Biochemist: Which surface of the target, a CdiI immunity protein domain-containing protein from the Rhizobium/Agrobacterium group, does this nanobody cover?

The target: MREFVAKSPGFRAFTRAIIHDPLIFRSHDDIIDFGIGHVLHQFPDTADDLDNFLDYWLNANATDQQLEDLWAASNADFFLIGEAVRPFLARVLEMLREQRGKPSP

The starting nanobody: QVQLQESGGGLVQPGGSLRLSCAASGTNLRNSVLGWYRQAPGKERELVASIFVRGKTKYAESVEGRFTISRDNVKNTLYLQMNSLKPEDTAMYYCRDFITQSWGQGTQVTVSS

The two are predicted to dock like this:
């Protein structure tokens, strides 16, 4: 799994932004929102890579264990295990696509 | 170079209203996570309102229902509408961009009869 993560600059940019701060980031959606903001604001050229990476893994018939191993291979400062990983990654992709689909000012 | 500049502070009577502005340059606020902090004399700086990339807002219990955070992506400006002001709202108010880790210089709000 480390090799797949190392080859995805978008996933690395997203997971590097993940911080566990319960005062500010109290839900999965808050954490994902911040990570998406980090990608779109600081590393916008990696946004397509993140979309492609998540789309691939969510459609690859990966097991919950394979997705847990993928998440564990990231440098995220947030533990995510078992059956929780798939819905989290699916939510990241959903929120990424929603934000990118908004009109620019 | 990221710069955040607050304005709109002042002296107001209890029950009054103020609107704070935070104008940003060197960054776009559209894809950022932003907040307003306040610091009263002798107290630690506290988060009073935040707005997330998608537009979800959160408030400290002490200001919920009275304060409204908003963002204008065209003007690249963050706002705090403060209604029903109380003496305990007296503080220096700072805007923050959590993505760039930037702070404004602050604007003083004084609520006094």
């Amino acid at each position: 799994m480390r090799e797949f993560v190392a080859k995805s600059p978008g996933f690395r940019a997203f997971t590097r932004a993940i911080i566990h701060d319960p005062l500010i980031f109290r839900s999965h959606d808050d954490i994902i929102d911040f990570g998406i903001g980090h990608v779109l604001h600081q590393f916008p050229d990696t946004a397509d890579d993140l979309d492609n990476f998540l789309d691939y893994w969510l459609n690859a018939n990966a097991t919950d264990q394979q997705l847990e191993d993928l998440w564990a291979a990231s440098n995220a400062d947030f533990f995510l295990i078992g059956e929780a990983v798939r819905p989290f990654l699916a939510r990241v992709l959903e929120m990424l696509r929603e934000q990118r689909g908004k009109p620019s000012p | 170079q990221v710069q955040l500049q607050e304005s709109g502070g002042g002296l107001v009577q209890p029950g009054g209203s103020l609107r704070l502005s935070c104008a940003a340059s060197g960054t776009n606020l559209r894809n950022s996570v932003l907040g307003w902090y306040r610091q009263a004399p002798g107290k630690e700086r506290e988060l009073v309102a935040s707005i997330f990339v998608r537009g979800k807002t959160k408030y400290a219990e002490s200001v919920e229902g009275r304060f409204t955070i908003s963002r204008d992506n065209v003007k690249n400006t963050l706002y705090l509408q403060m209604n029903s002001l109380k003496p305990e709202d007296t503080a220096m108010y700072y805007c923050r961009d959590f993505i760039t880790q930037s702070w404004g210089q602050g604007t003083q709000v004084t609520v006094s009869s």

Structural biologist: It covers a helical stretch from D30 to Q42, the preceding loop around I24, and a helix and tail from M95 to P105. Numbering is sequential along each chain, not an antibody scheme. Every structure and binding outcome here is predicted from a modelled interface, not measured.

Biochemist: What does N to Y at position 31, in the binder's CDR1, do?

Structural biologist: N31 rests on target L40 and hydrogen-bonds to Q99. Computed binding goes down sharply. The variant has no reliable placement, so losing that bond is only a possible cause. The starting design remains the running best.

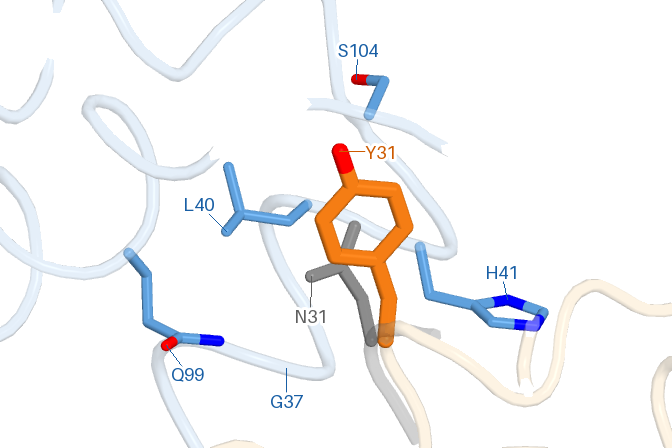
N to Y at position 31, old side chain gray and new orange, with target L40, H41 and Q99 in blue. In every panel, a dashed line is a polar contact in that particular model; the text counts only contacts that most of the models share.

Biochemist: And that mutation together with R to L at position 54 and K to N at position 58, both in CDR2?

Structural biologist: R54 forms a salt bridge with target D29, touches M95 and bonds to D33 through its backbone, but sits near the positive R91. Binder K58 pairs with target D30. Computed binding goes up greatly, making this the running best. L54 keeps the backbone bond and lies against target M95, E98 and Q99. N58 meets target R26 and hydrogen-bonds to D30, while Y31 touches target H41. Binder L47 and Y59 gain contacts, and N28 loses its backbone bond to target H41. Relief of charge repulsion may help, but the two CDR2 mutations cannot be separated.

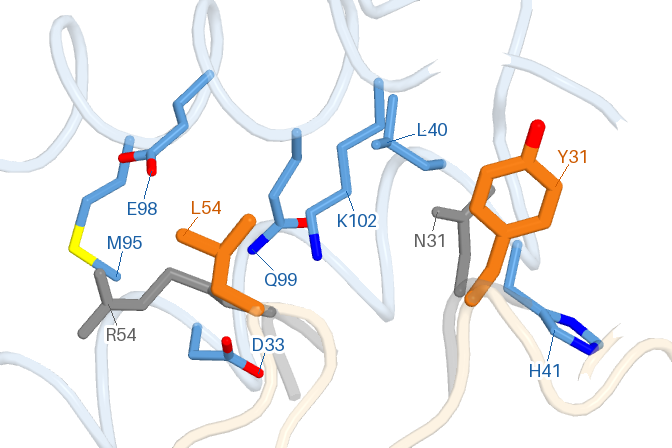
R to L at position 54 and N to Y at position 31, with target H41, M95, E98 and Q99.

Biochemist: Carrying those three forward, what about L to Y at position 54?

Structural biologist: Leucine covers target M95, E98 and Q99. Tyrosine is computed to be unfavorable. It keeps M95 and gains hydrogen bonds to target D30, but leaves E98 and Q99, suggesting that the packing is worth more than the new bonds.

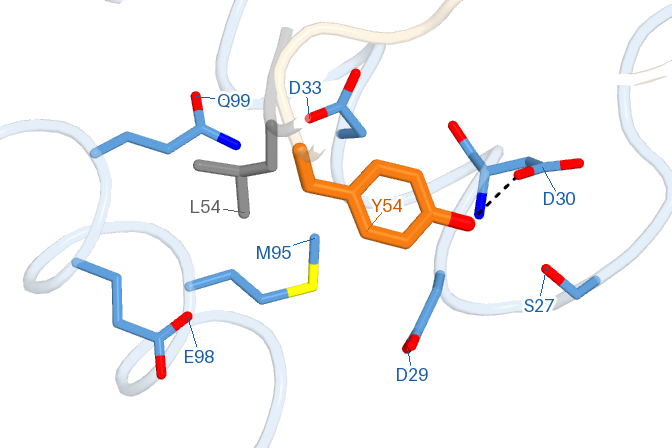
L to Y at position 54, with target D29, D30, D33 and M95.

Biochemist: What about F to A at position 52, V to T at position 53 and L to D at position 54?

Structural biologist: All three contact target D33, with F52 also on target F25 and D30, V53 on Q99 and L54 on M95. The variant is predicted to destabilize the complex severely. No dependable pose emerges; it plausibly suffers from shedding nonpolar surface and adding an acid near acids.

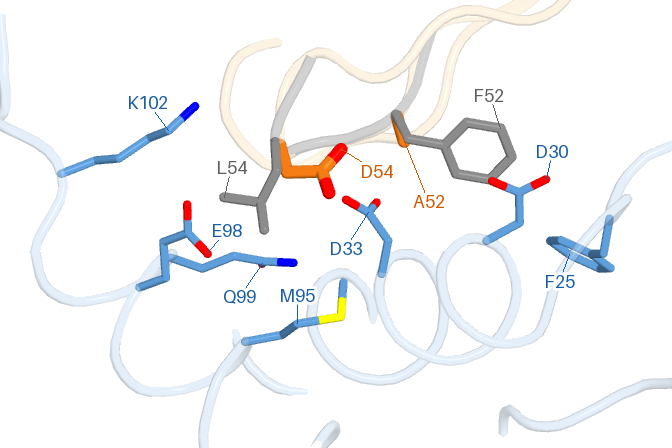
L to D at position 54 and F to A at position 52, overlaid on the earlier pose, with target F25, D33 and E98.

Biochemist: And T to S at position 27, R to H at position 30 and T to S at position 100?

Structural biologist: T27 hydrogen-bonds to target H41, R30 brushes the target's tail, and T100 in CDR3 grazes target H41 and Q42. Computed binding falls steeply. The placement is uncertain, and these light contacts don't explain so large a loss.

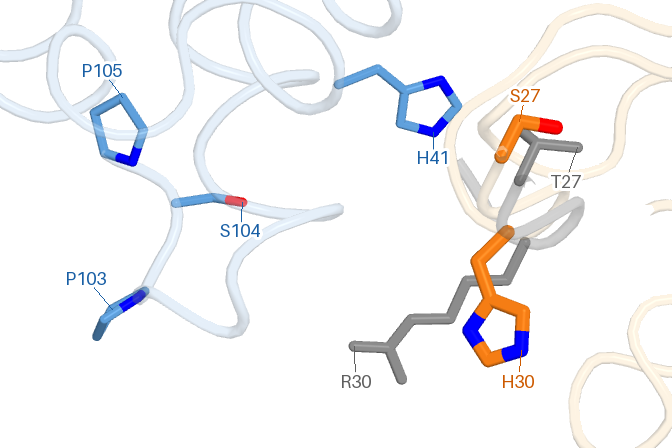
R to H at position 30 and T to S at position 27, with target H41, P103 and S104.

Biochemist: How does N to T at position 28 fare?

Structural biologist: This CDR1 residue only skims target H41. The mutation is predicted to stabilize the complex and joins the running best. T28 touches H41 just as lightly, but binder Y31 now settles on target L40. The branched threonine may help indirectly by shaping the loop.

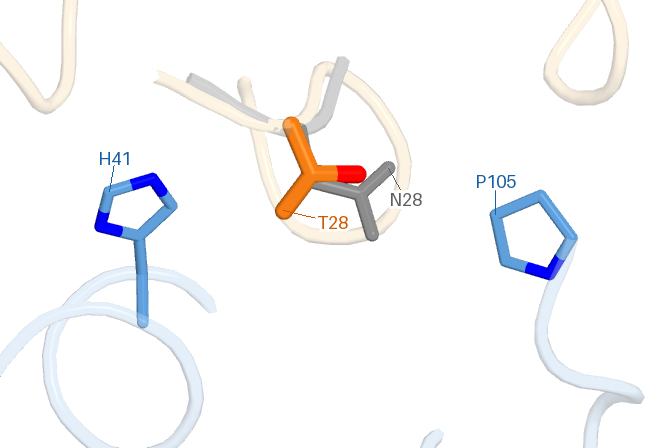
N to T at position 28, with target H41 and P105.

Biochemist: From there, what about T to P at position 28, L to S at position 54 and N to K at position 58?

Structural biologist: T28 skims target H41, L54 now reaches target K102 as well as M95, E98 and Q99, and N58 contacts target R26 and D30. Computed binding goes down. P28 presses on target H41, S54 hydrogen-bonds to target D33, and K58 regains its salt bridge. These gains may not repay the loss of leucine's packing and of the backbone bond from binder Y59 to target R26.

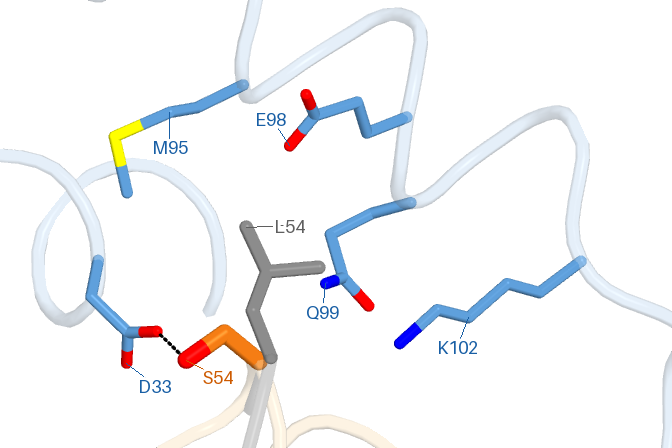
L to S at position 54, with target D33, M95 and K102.

Biochemist: Suppose F to W at position 52, L to Y at position 54 and F to I at position 98?

Structural biologist: F52 sits on target F25, D30 and D33, L54 on the M95 patch, and F98 in CDR3 on target I24 and F34. The combination is computed to be highly unfavorable, with no settled pose. Reshaping three packing residues probably spoils the fit.

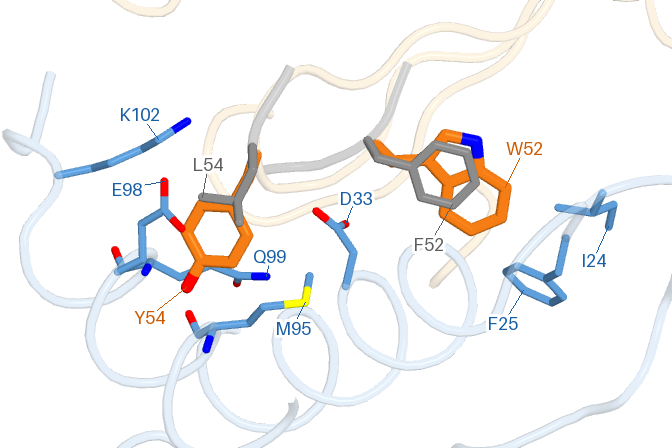
L to Y at position 54 and F to W at position 52, overlaid on the earlier pose, with target F25, D33 and M95.

Biochemist: And F to I at position 52, V to Y at position 53 and L to F at position 54?

Structural biologist: These residues gather around target D33, between F25 and Q99. Computed binding drops heavily, and the binder cannot be placed with confidence. The replacements are still largely hydrophobic, so shape seems to matter too.

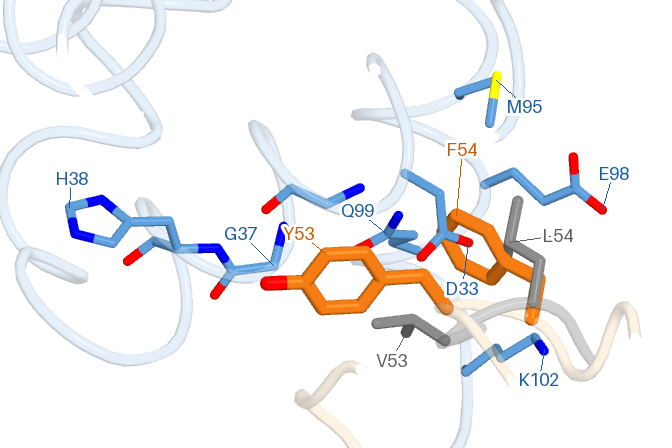
L to F at position 54 and V to Y at position 53, overlaid on the earlier pose, with target D33, G37 and Q99.

Biochemist: What does N to E at position 58 do?

Structural biologist: N58 leans on target R26 and hydrogen-bonds to D30. Glutamate is predicted to destabilize the complex strongly. Its contacts are unresolved, but repulsion from D30 is a reasonable guess, since both asparagine and lysine can bond to that acid.

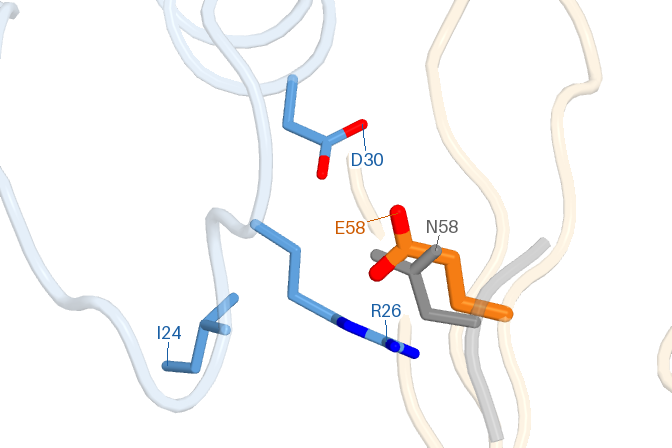
N to E at position 58, with target I24, R26 and D30.

Biochemist: And L to I at position 54?

Structural biologist: Leucine spans target M95, E98, Q99 and K102. Computed binding goes down. Isoleucine retains the backbone bond to target D33 but loses that packing, perhaps because branching nearer the backbone puts its bulk in a different place.

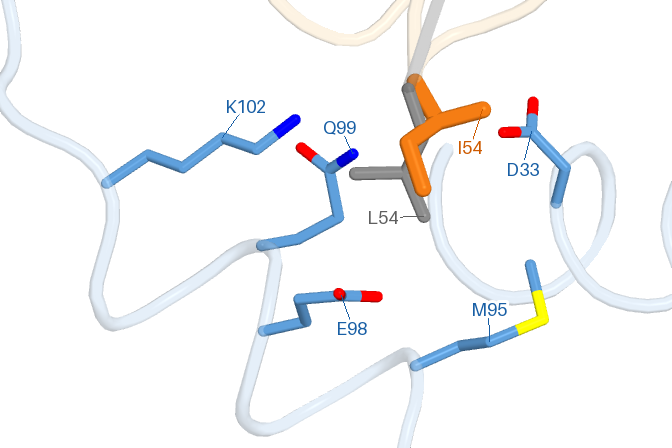
L to I at position 54, with target M95, E98, Q99 and K102.

Biochemist: What about V to F at position 33, G to I at position 55 and F to T at position 98?

Structural biologist: Binder V33 and F98 share target F34, F98 also covers target I24, and G55 has no lasting contact. The variant is computed to be very unfavorable and finds no clear pose. Disruption of that hydrophobic cluster or strain at the former glycine could be responsible.

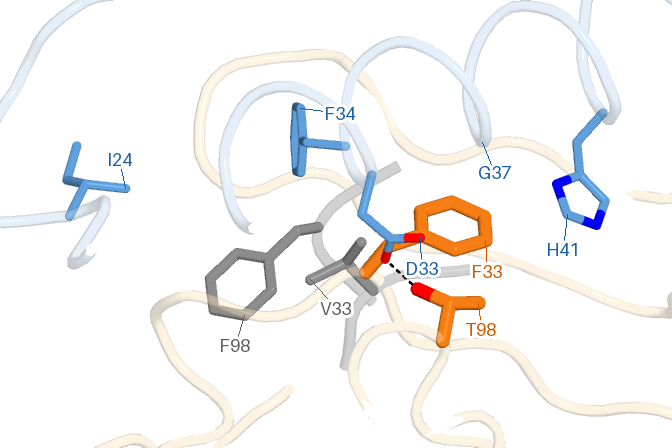
V to F at position 33 and F to T at position 98, with target I24 and F34.

Biochemist: And F to A at position 52, V to P at position 53 and Y to W at position 59?

Structural biologist: F52 lies on target F25, D30 and D33, while the backbones of V53 and Y59 bond to target D33 and R26, respectively. Computed binding goes far down, leaving the geometry uncertain. Alanine lacks the ring and proline lacks a backbone NH to donate, so either could contribute.

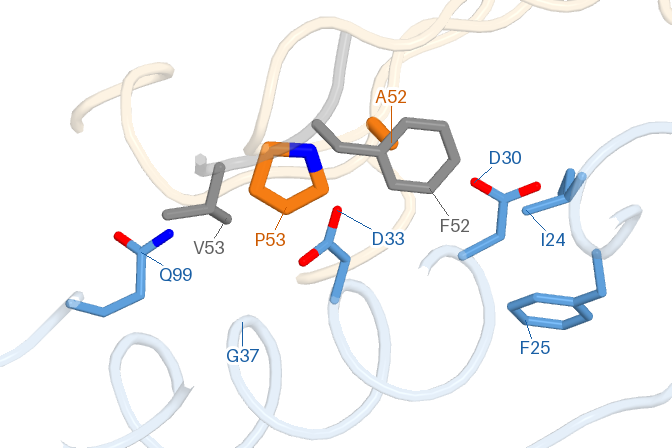
V to P at position 53 and F to A at position 52, with target F25, D30 and D33.

Biochemist: How does Y to G at position 31 fare?

Structural biologist: Y31 rests against target L40. Glycine is predicted to destabilize the complex greatly, and no trustworthy pose remains. It may cost packing and loosen CDR1. Since tyrosine alone is computed to harm the starting design, the ring's value appears to depend on the surrounding sequence.

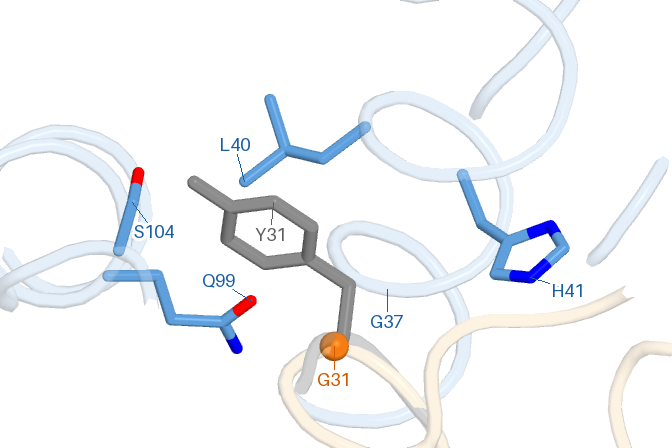
Y to G at position 31, overlaid on the earlier pose, with target L40 and H41.

Biochemist: What about T to D at position 28, L to S at position 54 and K to S at position 56?

Structural biologist: T28 grazes target H41, L54 covers the target's M95 patch, and K56 forms a salt bridge with target D30. Computed binding declines sharply. D28 still grazes H41 and S54 hydrogen-bonds to target D33, but S56 hardly reaches D30. Losing both the packing and the salt bridge is the likely cost.

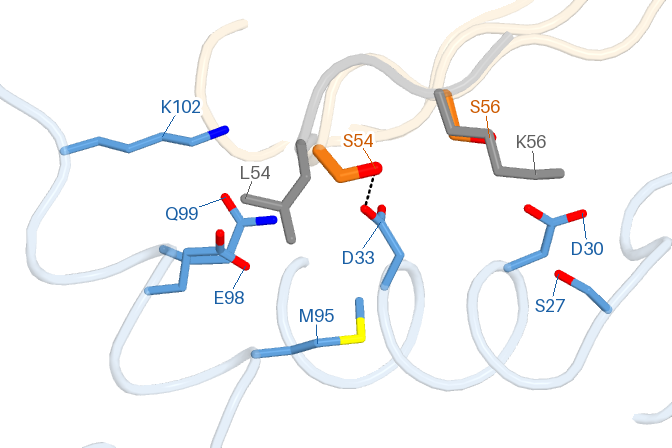
L to S at position 54 and K to S at position 56, with target D30, D33 and M95.

Biochemist: And F to L at position 52?

Structural biologist: The ring contacts target F25, D30 and D33. Leucine is computed to be strongly unfavorable, without a credible placement. This isolates position 52 and suggests that it needs phenylalanine's flat face.

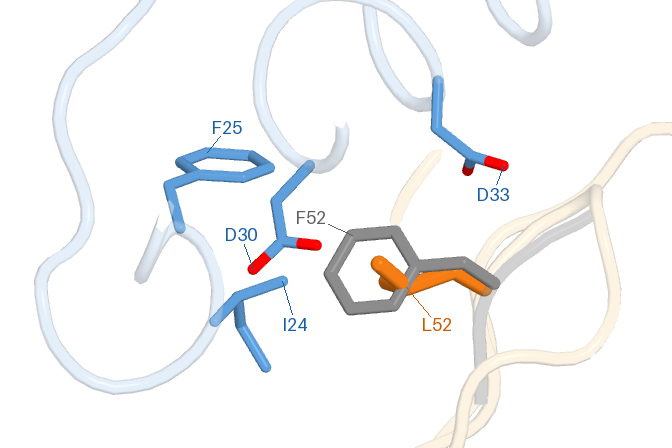
F to L at position 52, with target F25, D30 and D33.

Biochemist: What does T to Y at position 100 do?

Structural biologist: T100 makes only glancing contact with target H41 and Q42. Computed binding goes down a long way. With the pose undetermined, contacts offer no explanation, though a large ring might crowd the neighboring binder I99.

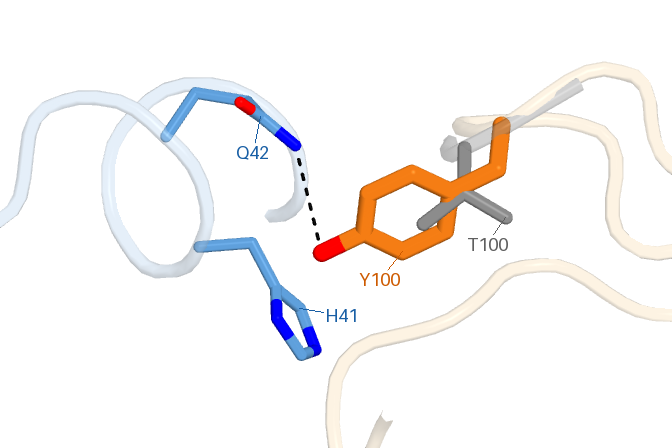
T to Y at position 100, with target H41 and Q42.

Biochemist: And Y to F at position 31?

Structural biologist: Tyrosine lies on target L40. Computed binding is essentially unchanged, and the running best keeps Y31. Phenylalanine makes the same contact, so the hydroxyl appears dispensable.

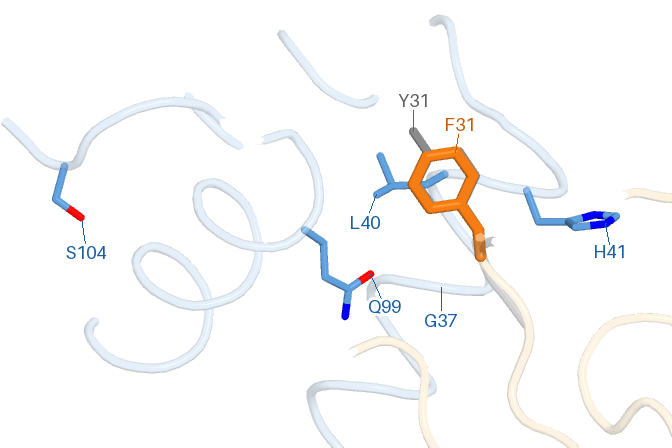
Y to F at position 31, with target L40 and H41.

Biochemist: How about V to H at position 53?

Structural biologist: V53 nestles against target D33 and Q99, its backbone bonding to D33. Histidine is predicted to destabilize the complex severely. There is no firm pose to inspect, but the site may be too tight for a larger, polar ring.

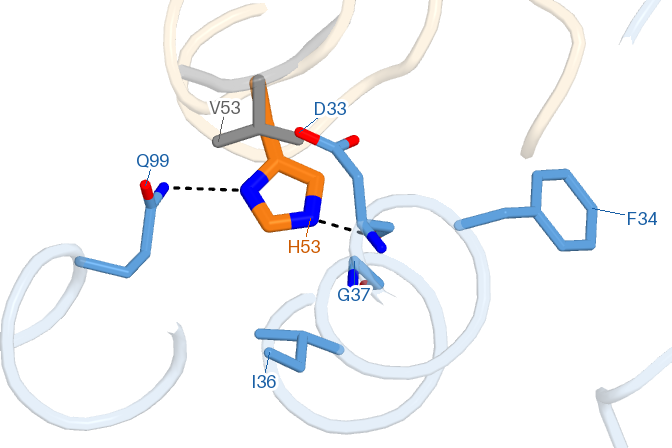
V to H at position 53, with target D33, G37 and Q99.

Biochemist: Which design comes out best overall?

Structural biologist: The one with N to T at position 28, N to Y at position 31, R to L at position 54 and K to N at position 58. Its computed binding is far above the start's, although the predicted interface is only moderately confident.

Its sequence: QVQLQESGGGLVQPGGSLRLSCAASGTTLRYSVLGWYRQAPGKERELVASIFVLGKTNYAESVEGRFTISRDNVKNTLYLQMNSLKPEDTAMYYCRDFITQSWGQGTQVTVSS

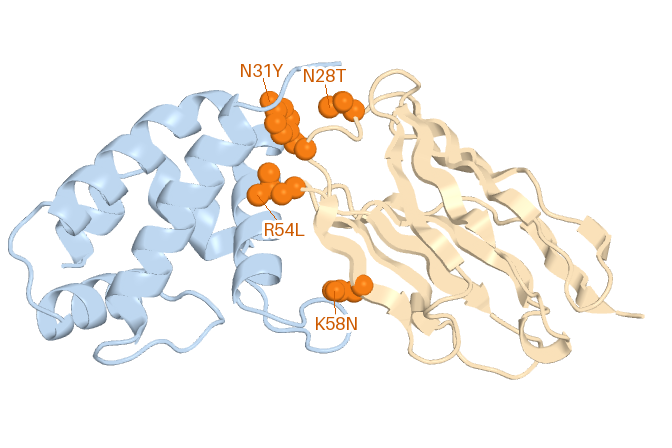
The final complex, target pale blue and binder pale orange, with side chains that differ from the start as orange spheres.

Biochemist: So what does this target want from a binder?

Structural biologist: The predictions favor a closely fitted CDR2: phenylalanine at 52 against target F25, a compact valine at 53, and leucine at 54 on the target's M95 patch, with the backbones of 53 and 54 bonding to target D33. Target D30 suits lysine at 56 and a neutral hydrogen-bond donor at 58. With that CDR2, they favor an aromatic ring at 31 over target L40, and threonine at 28. Nonpolar binder residues V33, F98 and I99 cover target F34, though none is varied alone. The predictions argue against an acid at 58, large rings at 53 or 100, trading leucine's packing for hydrogen bonds, and treating hydrophobic side chains at 52 or 54 as interchangeable.